Designing a minibinder against bacterial serine acetyltransferase

Serine acetyltransferase catalyses the first step from serine to cysteine in bacteria. The design site combined a helical stretch with a run of strands and nearby loops. All structures and binding effects described here were predicted by computation, not measured.

Target sequence: MAHNTKSIELTCKLEAESLDKYRQLLPEKVEKIVESCSDTECYTHIDYDPIPSKAAVVVIIDKIREVLFPGYFSREKVDPVTLKYVIGQSVTTIFEMVSEQIINSIRHDCLKYSESCSDCVEQGQKICLDFLETIPEIRKTLATDVRATFEGDPAAKNYDEIVFSYPGIFAISVYRVAHTLYQLGVPLLPRIMTEYAHGETGIDIHNSLLDIRYSLFMLICRPTGVFQASPGCRAAPIP

Starting binder, 74 residues: SELEELEKKAMKIIIEVVKEKLGYDDDDEELKKKIKLKVSGVVKDDDGDIIHVVFKVYLPEGDWYFLIIIEKKQ

Computed backbone of the complex, before any changes:
Amino acid sequence: MAHNTKSIELTCKLEAESLDKYRQLLPEKVEKIVESCSDTECYTHIDYDPIPSKAAVVVIIDKIREVLFPGYFSREKVDPVTLKYVIGQSVTTIFEMVSEQIINSIRHDCLKYSESCSDCVEQGQKICLDFLETIPEIRKTLATDVRATFEGDPAAKNYDEIVFSYPGIFAISVYRVAHTLYQLGVPLLPRIMTEYAHGETGIDIHNSLLDIRYSLFMLICRPTGVFQASPGCRAAPIP
Amino acid sequence: SELEELEKKAMKIIIEVVKEKLGYDDDDEELKKKIKLKVSGVVKDDDGDIIHVVFKVYLPEGDWYFLIIIEKKQ
Repeated sequence: MAHNTKSIELTCKLEAESLDKYRQLLPEKVEKIVESCSDTECYTHIDYDPIPSKAAVVVIIDKIREVLFPGYFSREKVDPVTLKYVIGQSVTTIFEMVSEQIINSIRHDCLKYSESCSDCVEQGQKICLDFLETIPEIRKTLATDVRATFEGDPAAKNYDEIVFSYPGIFAISVYRVAHTLYQLGVPLLPRIMTEYAHGETGIDIHNSLLDIRYSLFMLICRPTGVFQASPGCRAAPIP
Repeated sequence: SELEELEKKAMKIIIEVVKEKLGYDDDDEELKKKIKLKVSGVVKDDDGDIIHVVFKVYLPEGDWYFLIIIEKKQ
């Protein structure tokens, strides 16, 4: 034990001295990186409001899912007496977070083009209210998605399993919300939301026009061959 | 019927996506024979017009499973 103490101490000292030596070079590296921010072929985002972090997008998605499927994702029991209060709490959070992102996006465009920003707050809040008004219709469409998933999946035991756990339902829920926000003119957030859902599920959603009256969405669910995957599409595994 | 017309239009898009994204090089007629569509759900409005259709799509080479959702534009 004491036999190796001196060797260990010398090794730690040499490591500490090496770290100090190279840390002294950091200011020079910082200056070169700062200089590179002047290169117009590089991408730099200075003096603009930040876009939402991934963590903020996750919270937005979770809160919206709480109102899309009341009682499925809440931490507390939801009953007929408490339903209005639980929805009200979630809607308030959605309004604050989503309207903030819309306002930041509008303000970014206003500042970039030297336009008036005097009504950016009102416009962002109004768009967010318009979004909230669409939620009952989105819920109705999602109910059809759940039903179709149950009817087409012999492994599904009940509707609750599908709502709680199917990544396909998570992915299409996020996509339908993002599509509505996109139609309302919300920049950036819809794409960030759908990219997050794709990253979590491996499900690709392709959107196309079918004709003048209809849109087509294709959920490309890789059921993983033998072990890989998008297991949440619940396609039958290949034996 | 209107459902059959929607299915035919969807098949055309499915073939394009399958070739482009999944690398199938079969011709269109061979793919039509290989691709199976099954209607999973239909929603109609009060006038009987289709507003939402879901198809399940099966491919013969095993690993891919698609849901096709057709919905009426607002």

Below, residues numbered up to 74 belong to the binder and all higher numbers to the target. The binder's third strand paired with the target's backbone from Ser215 to Cys221, its first helix lay against Leu210, Tyr214 and Met218, and its other strands faced the helical stretch from Thr144 to Gly152. Each variant was made from, and compared with, the best design so far, called the parent.

1. The first variant changed glutamate 2 to aspartate, serine 40 to aspartate and histidine 52 to tyrosine. Glu2 had formed a salt bridge with Arg213 and a hydrogen bond with Tyr214, Ser40 had grazed Ala148 and Glu151, and His52 had rested on Thr144. The variant was expected to be a much weaker binder, and its placement was uncertain. Asp40 may have been repelled by Glu151.

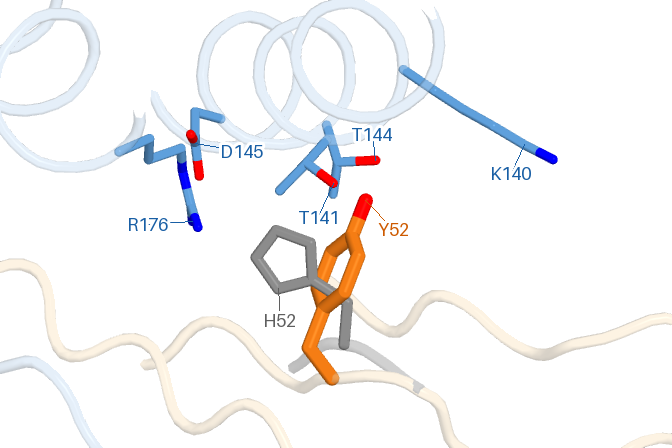
Histidine 52 to tyrosine near Thr144 and Asp145, laid onto the parent's pose, with the old side chain gray, the new one orange and target residues blue. Here and below, any dashes link polar atoms that lie close in one sampled model; the text follows the consensus of the predictions, so the two can differ.

2. Leucine 67 to phenylalanine was paired with lysine 72 to arginine. Leu67 had packed against Leu219, and Lys72 against Tyr214. Predicted binding was essentially unchanged, so the parent stayed. Phe67 lay on Ala148 and Thr149 instead, perhaps an even trade, while Arg72 still touched Tyr214.

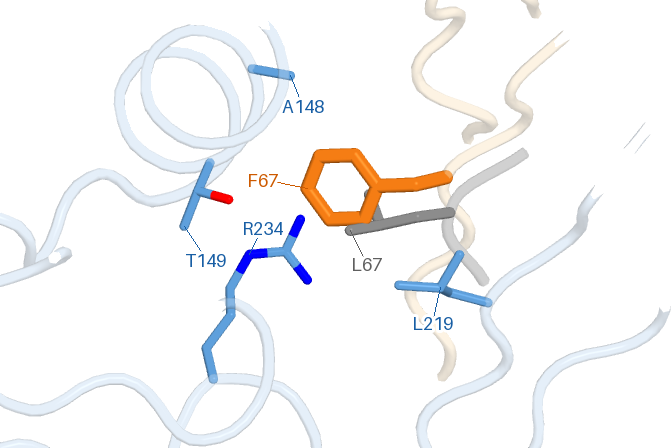
Leucine 67 to phenylalanine, with Ala148, Thr149 and Leu219.

3. Next came leucine 6 to aspartate, isoleucine 13 to valine and glutamate 71 to aspartate. Leu6 had covered Tyr214, Ile13 had met Ser208, Leu210 and Leu216, and Glu71 had touched Phe217 and formed a salt bridge with Arg176. A weaker binder was expected, with no reliable pose. Putting a charge at position 6 and trimming Ile13 plausibly eroded the helix's nonpolar face.

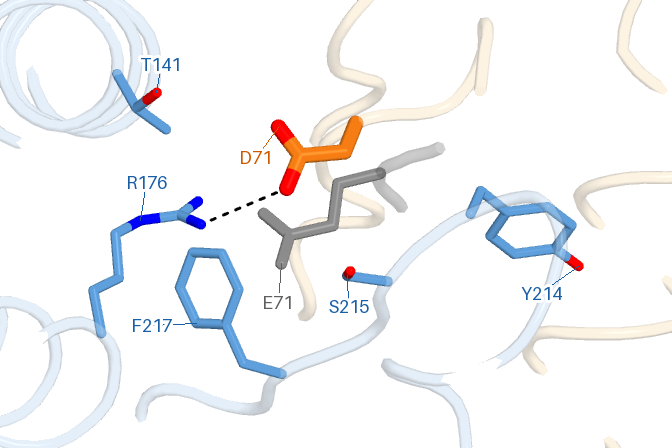
Glutamate 71 to aspartate, with Arg176, Ser215 and Phe217.

4. This variant combined isoleucine 13 to alanine, isoleucine 69 to lysine and glutamate 71 to serine. Ile13 and Glu71 had the contacts just described, and Ile69 had packed against Ile172 and Phe217. It was expected to bind far more weakly and could not be placed with confidence. Lysine probably suited those hydrophobic neighbours poorly, and alanine offered little to cover the leucines.

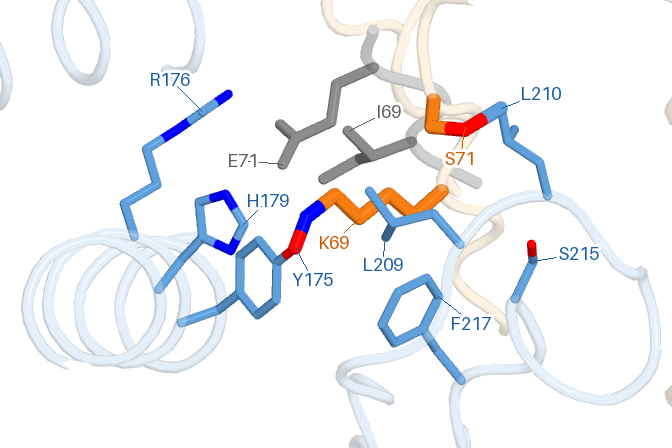
Isoleucine 69 to lysine and glutamate 71 to serine, near Arg176, Ser215 and Phe217.

5. Histidine 52 to arginine accompanied glutamate 71 to serine, replacing the residues that had touched Thr144 and Arg176, respectively. The result was expected to be a stronger binder and became the parent. Arg52 formed a salt bridge with Glu151, despite the like charge of nearby Arg147. Ser71 kept only the backbone hydrogen bond to Ser215, and Ile14 left Met218. The new ion pair may have helped, and the one to Arg176 was evidently dispensable.

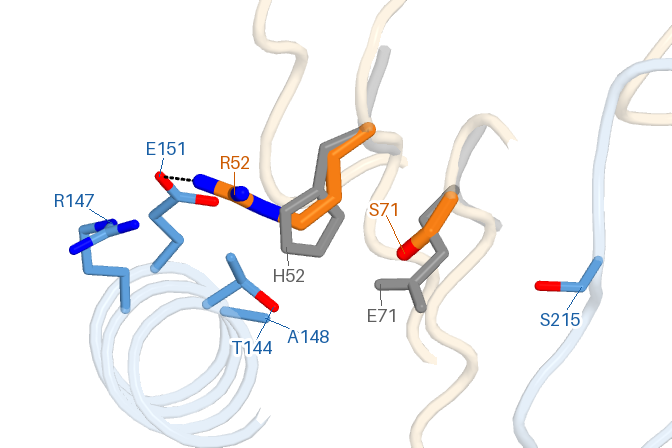
Histidine 52 to arginine and glutamate 71 to serine, near Arg147, Glu151 and Ser215, with the old binder laid onto the new pose.

6. Valine 57 to glycine was tried with leucine 67 to phenylalanine. Val57 had no lasting target contact, and Leu67 now made only its backbone hydrogen bond to Leu219. Stronger binding was expected, and both replacements were carried forward. The ring spread over Ala148, Thr149, Gly152 and Gly232, and Ile14 regained Met218. Such small residues leave room for an aromatic group, but the neutral result of variant 2 suggested that context, or Gly57, also mattered.

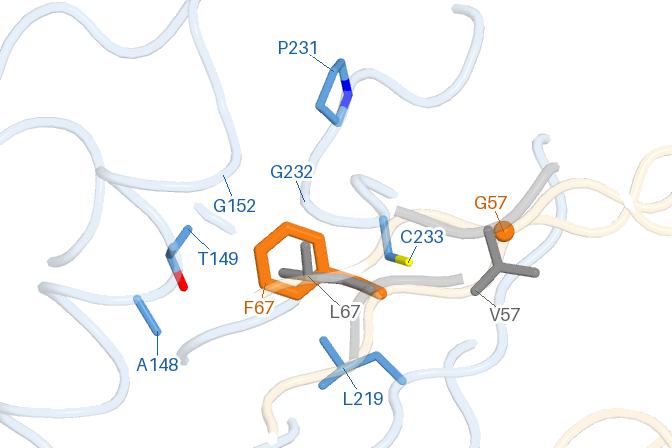
Leucine 67 to phenylalanine and valine 57 to glycine, with Ala148, Thr149, Gly152 and Gly232.

7. The replacements here were lysine 9 to leucine, isoleucine 68 to phenylalanine and serine 71 to glycine. Lys9 had paired with Asp211, Ile68 had packed against Leu216 and Met218, and Ser71 had bonded to the backbone of Ser215. The expectation was a much weaker binder, without a dependable pose. A lost salt bridge, crowding at position 68 or a strand loosened by glycine could each have contributed.

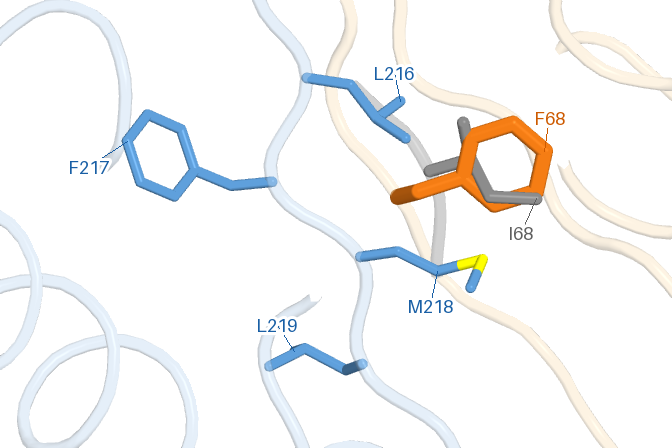
Isoleucine 68 to phenylalanine, with Leu216 and Met218.

8. Lysine 21 to asparagine joined isoleucine 68 to leucine and isoleucine 69 to valine. Lys21 had brushed residues including Ile205 and Ile220, Ile68 had lain on Leu216 and Met218, and Ile69 now touched Ala148. This variant was expected to be a far weaker binder, its pose unresolved. Leucine lacks the beta branching that favors strands, which was one possible cause.

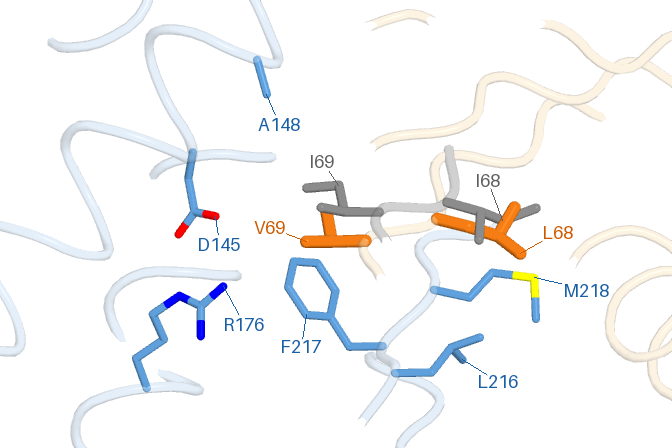
Isoleucine 69 to valine and isoleucine 68 to leucine, near Ala148, Leu216 and Met218.

9. Lysine 56 to histidine was combined with serine 71 to aspartate. Lys56 had only skimmed Gly152 and Pro154, and Ser71 had bonded to Ser215. Expected binding weakened sharply. His56 settled on Ala148 and Asp71 paired with Arg176, but Arg52 lost Glu151 and approached Arg176, while Lys9 neared Arg213. The new salt bridge apparently did not offset the lost one and these like-charge encounters.

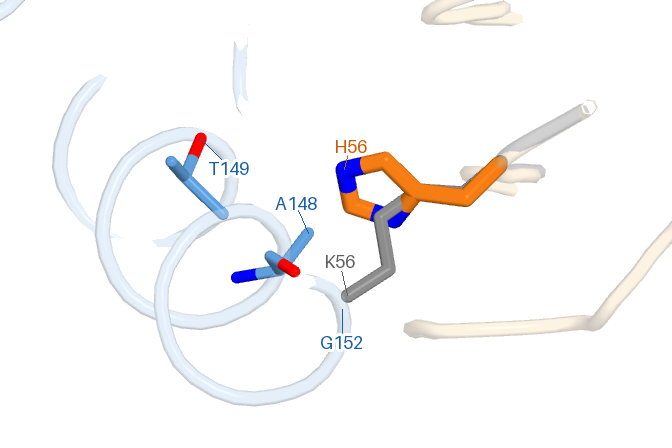
Lysine 56 to histidine near Ala148, Thr149 and Gly152, with the old binder laid onto the new pose.

10. Aspartate 63 to glycine, isoleucine 68 to valine and lysine 73 to leucine came together. Asp63 had lightly touched the region around Arg222, and Ile68 had covered Leu216 and Met218. Lys73 had lain against Ile212, Arg213 and Tyr214, hydrogen bonding to the Ile212 backbone. The variant was expected to be a stronger binder and took over as parent. Gly63 remained peripheral, Val68 kept its partners, and Leu73 reached Leu209 while retaining Arg213 and Tyr214. Removing a positive charge beside Arg213 may have helped, though no replacement was tested alone.

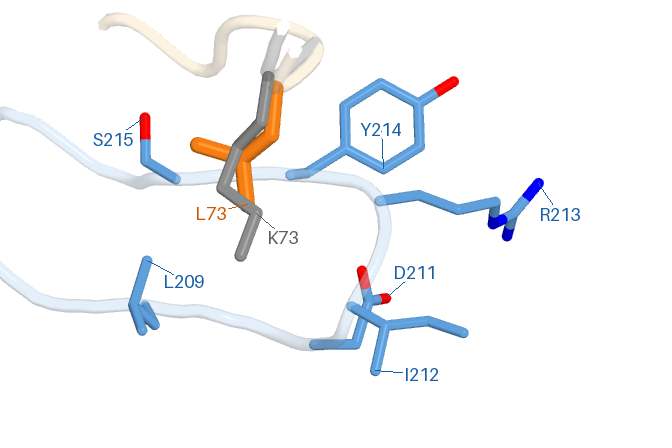
Lysine 73 to leucine, with Leu209, Ile212, Arg213 and Tyr214.

11. Lysine 56 to arginine was made alongside tyrosine 65 to isoleucine. Lys56 now hydrogen bonded to the Gly152 backbone, and Tyr65 had touched Ala235 and paired with the Cys221 backbone. The variant was expected to bind about as well as the parent, which was retained. Arg56 moved onto Ala235 and Ala236, and Ile65 preserved the tyrosine's contacts, suggesting that the ring was not essential.

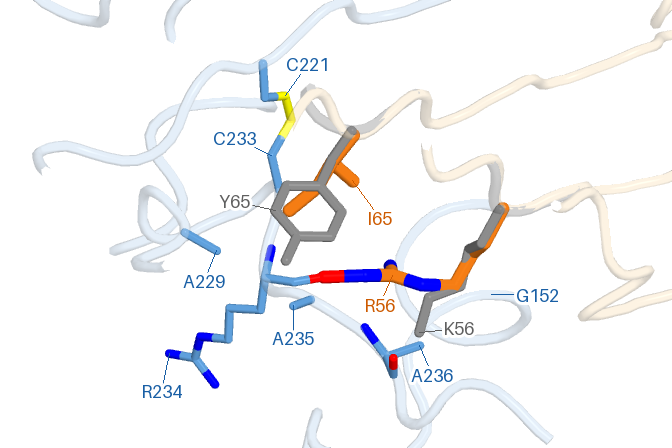
Tyrosine 65 to isoleucine and lysine 56 to arginine, near Gly152, Cys221 and Ala235.

12. This variant carried arginine 52 to glutamine, tryptophan 64 to tyrosine and serine 71 to aspartate. Arg52 had engaged Ala148 and Glu151, Trp64 had spanned Ile220 to Pro223, and Ser71 had bonded to Ser215. A much weaker binder was expected. Gln52 hydrogen bonded to Thr144, Tyr64 reached only Arg222 and Pro223, and Asp71 again paired with Arg176. Losing the Glu151 bridge and the broad indole surface probably contributed.

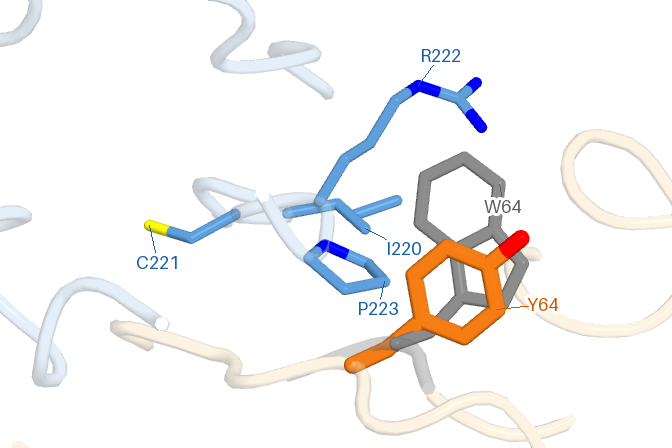
Tryptophan 64 to tyrosine, with Ile220, Cys221, Arg222 and Pro223.

13. Lysine 21 to tyrosine went with phenylalanine 67 to glutamate. Lys21 had scarcely reached Asp204, Ile205 and Ile220, whereas Phe67 had covered Ala148, Thr149 and Gly152. Binding was expected to be far weaker, and no trustworthy pose emerged. Burying a carboxylate on that uncharged patch was a likely cost.

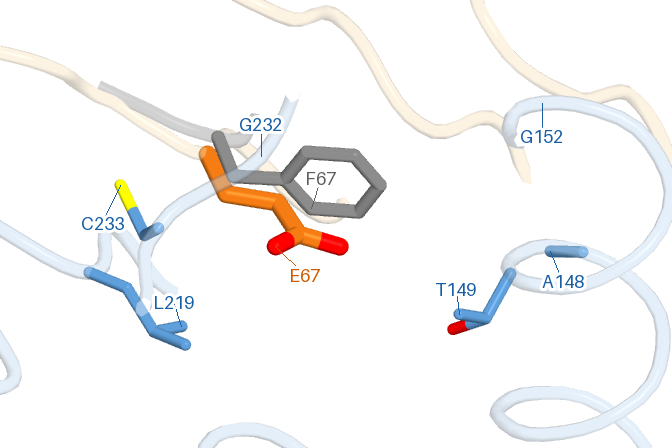
Phenylalanine 67 to glutamate, with Ala148, Thr149 and Gly152.

14. Phenylalanine 67 to leucine and serine 71 to aspartate altered the residues facing the Ala148 patch and Ser215. This variant was expected to be a much weaker binder. Leu67 withdrew to Leu219, Asp71 paired with Arg176, and Arg52 formed a salt bridge with Asp145. The uncovered patch might explain the decline, but Asp71 had also appeared in two other much weaker variants.

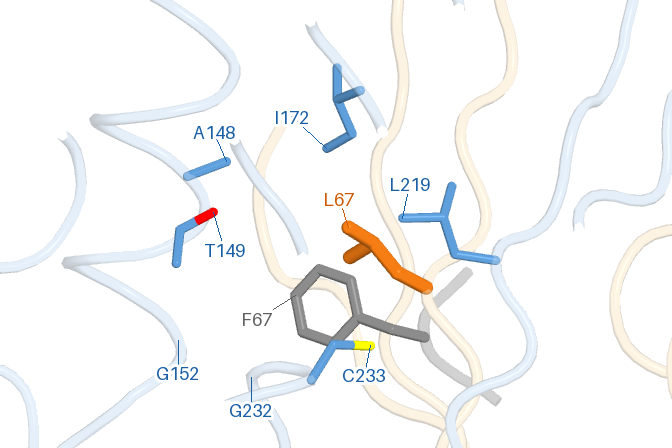
Phenylalanine 67 to leucine, with Ala148, Thr149, Gly152 and Leu219.

15. The same positions were changed again, phenylalanine 67 to valine and serine 71 to alanine. The expected loss of binding was large. Both backbone hydrogen bonds survived, but Val67 packed against nothing on the target. With no Asp71 present, this strengthened the case for a large side chain at position 67, although Ala71 could not be excluded as a cause.

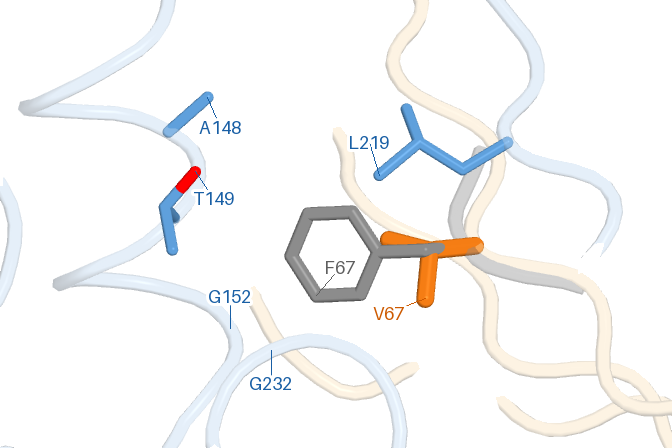
Phenylalanine 67 to valine, with Ala148, Thr149, Gly152 and Leu219.

16. Phenylalanine 66 to tyrosine was coupled with valine 68 to phenylalanine. Phe66 had packed against Met218 and Ile220, and Val68 against Leu216 and Met218. The pair was expected to give a far weaker binder. Phe68 kept the valine's partners, but Tyr66 lost Met218 and Val17 lost Ile220. Added bulk or the new hydroxyl may have disturbed this hydrophobic cluster.

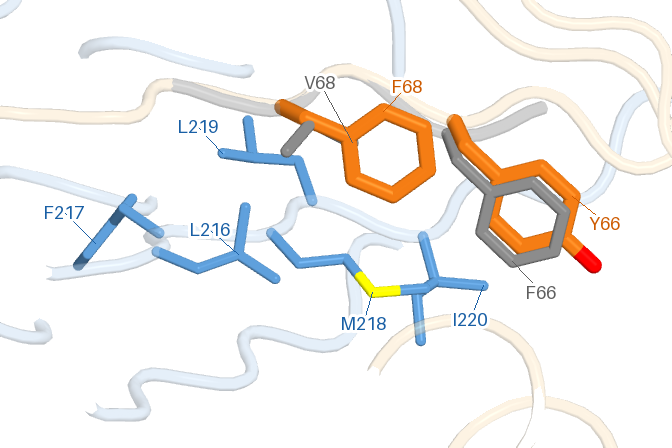
Valine 68 to phenylalanine and phenylalanine 66 to tyrosine, with Leu216, Met218 and Ile220.

17. Serine 40 to alanine, glycine 41 to serine and lysine 56 to asparagine were introduced together. Ser40 had rested on Gly152, Gly41 had grazed Glu151, and Lys56 had bonded to the Gly152 backbone. A stronger binder was expected, and it became the parent. Ala40 and Asn56 preserved the old contacts, Ser41 packed against Glu151, and Tyr65 shifted from Ala235 onto Cys221, Ser230 and Pro231. Compact side chains may have allowed a closer fit to the target's helix.

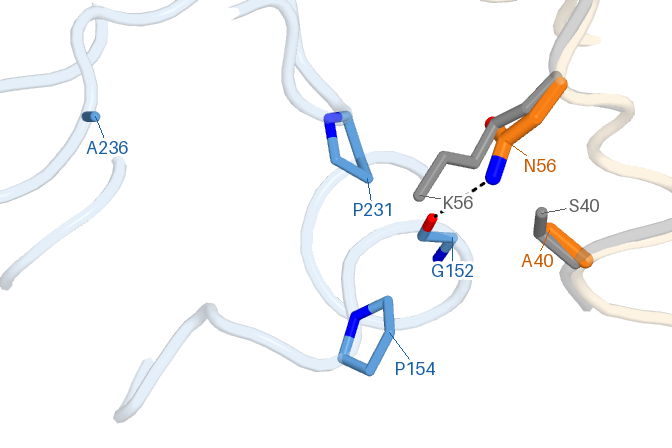
Lysine 56 to asparagine and serine 40 to alanine, with Gly152, Pro154 and Pro231.

Variant 17 was the best overall, accumulating the replacements of variants 5, 6, 10 and 17. It was expected to be a much stronger binder than the starting design, and its interface was modelled with confidence.

Final sequence: SELEELEKKAMKIIIEVVKEKLGYDDDDEELKKKIKLKVASVVKDDDGDIIRVVFNGYLPEGGWYFFVIISKLQ

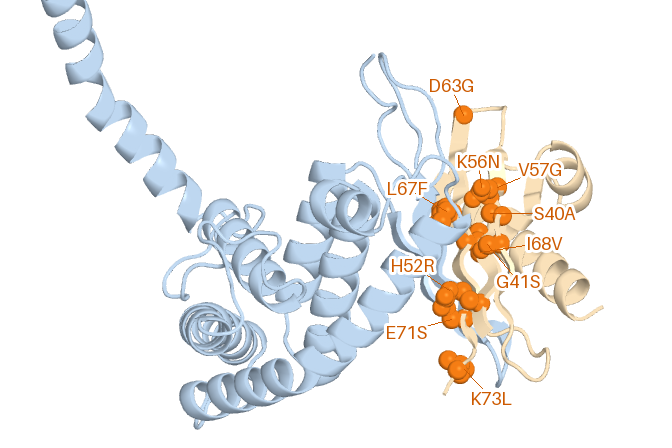
The final complex, with the target pale blue, the binder pale orange and side chains that differ from the start as orange spheres.

Because replacements always came in groups, the preferences at single positions remained inferences. The predictions favored a strand paired with the target's backbone from Arg213 to Cys221 and lined with hydrophobic side chains: tryptophan at 64, phenylalanine at 66, beta-branched valine or isoleucine at 68, and isoleucine at 69 and 70. Phenylalanine suited position 67, over Ala148 and Gly152, and leucine suited 73. On the binder's helix, Leu6, Ile13, Ile14 and Val17 supplied nonpolar cover, flanked by Glu2 and Lys9, which paired with Arg213 and Asp211.

Opposite the target's helix, the predictions favored arginine at 52 for Glu151 and compact, uncharged residues at 40, 41 and 56. They disfavored variants with charges on the hydrophobic face, a smaller residue in place of Phe67, phenylalanine at 68, or aspartate instead of serine at 71, even when that aspartate gained a salt bridge.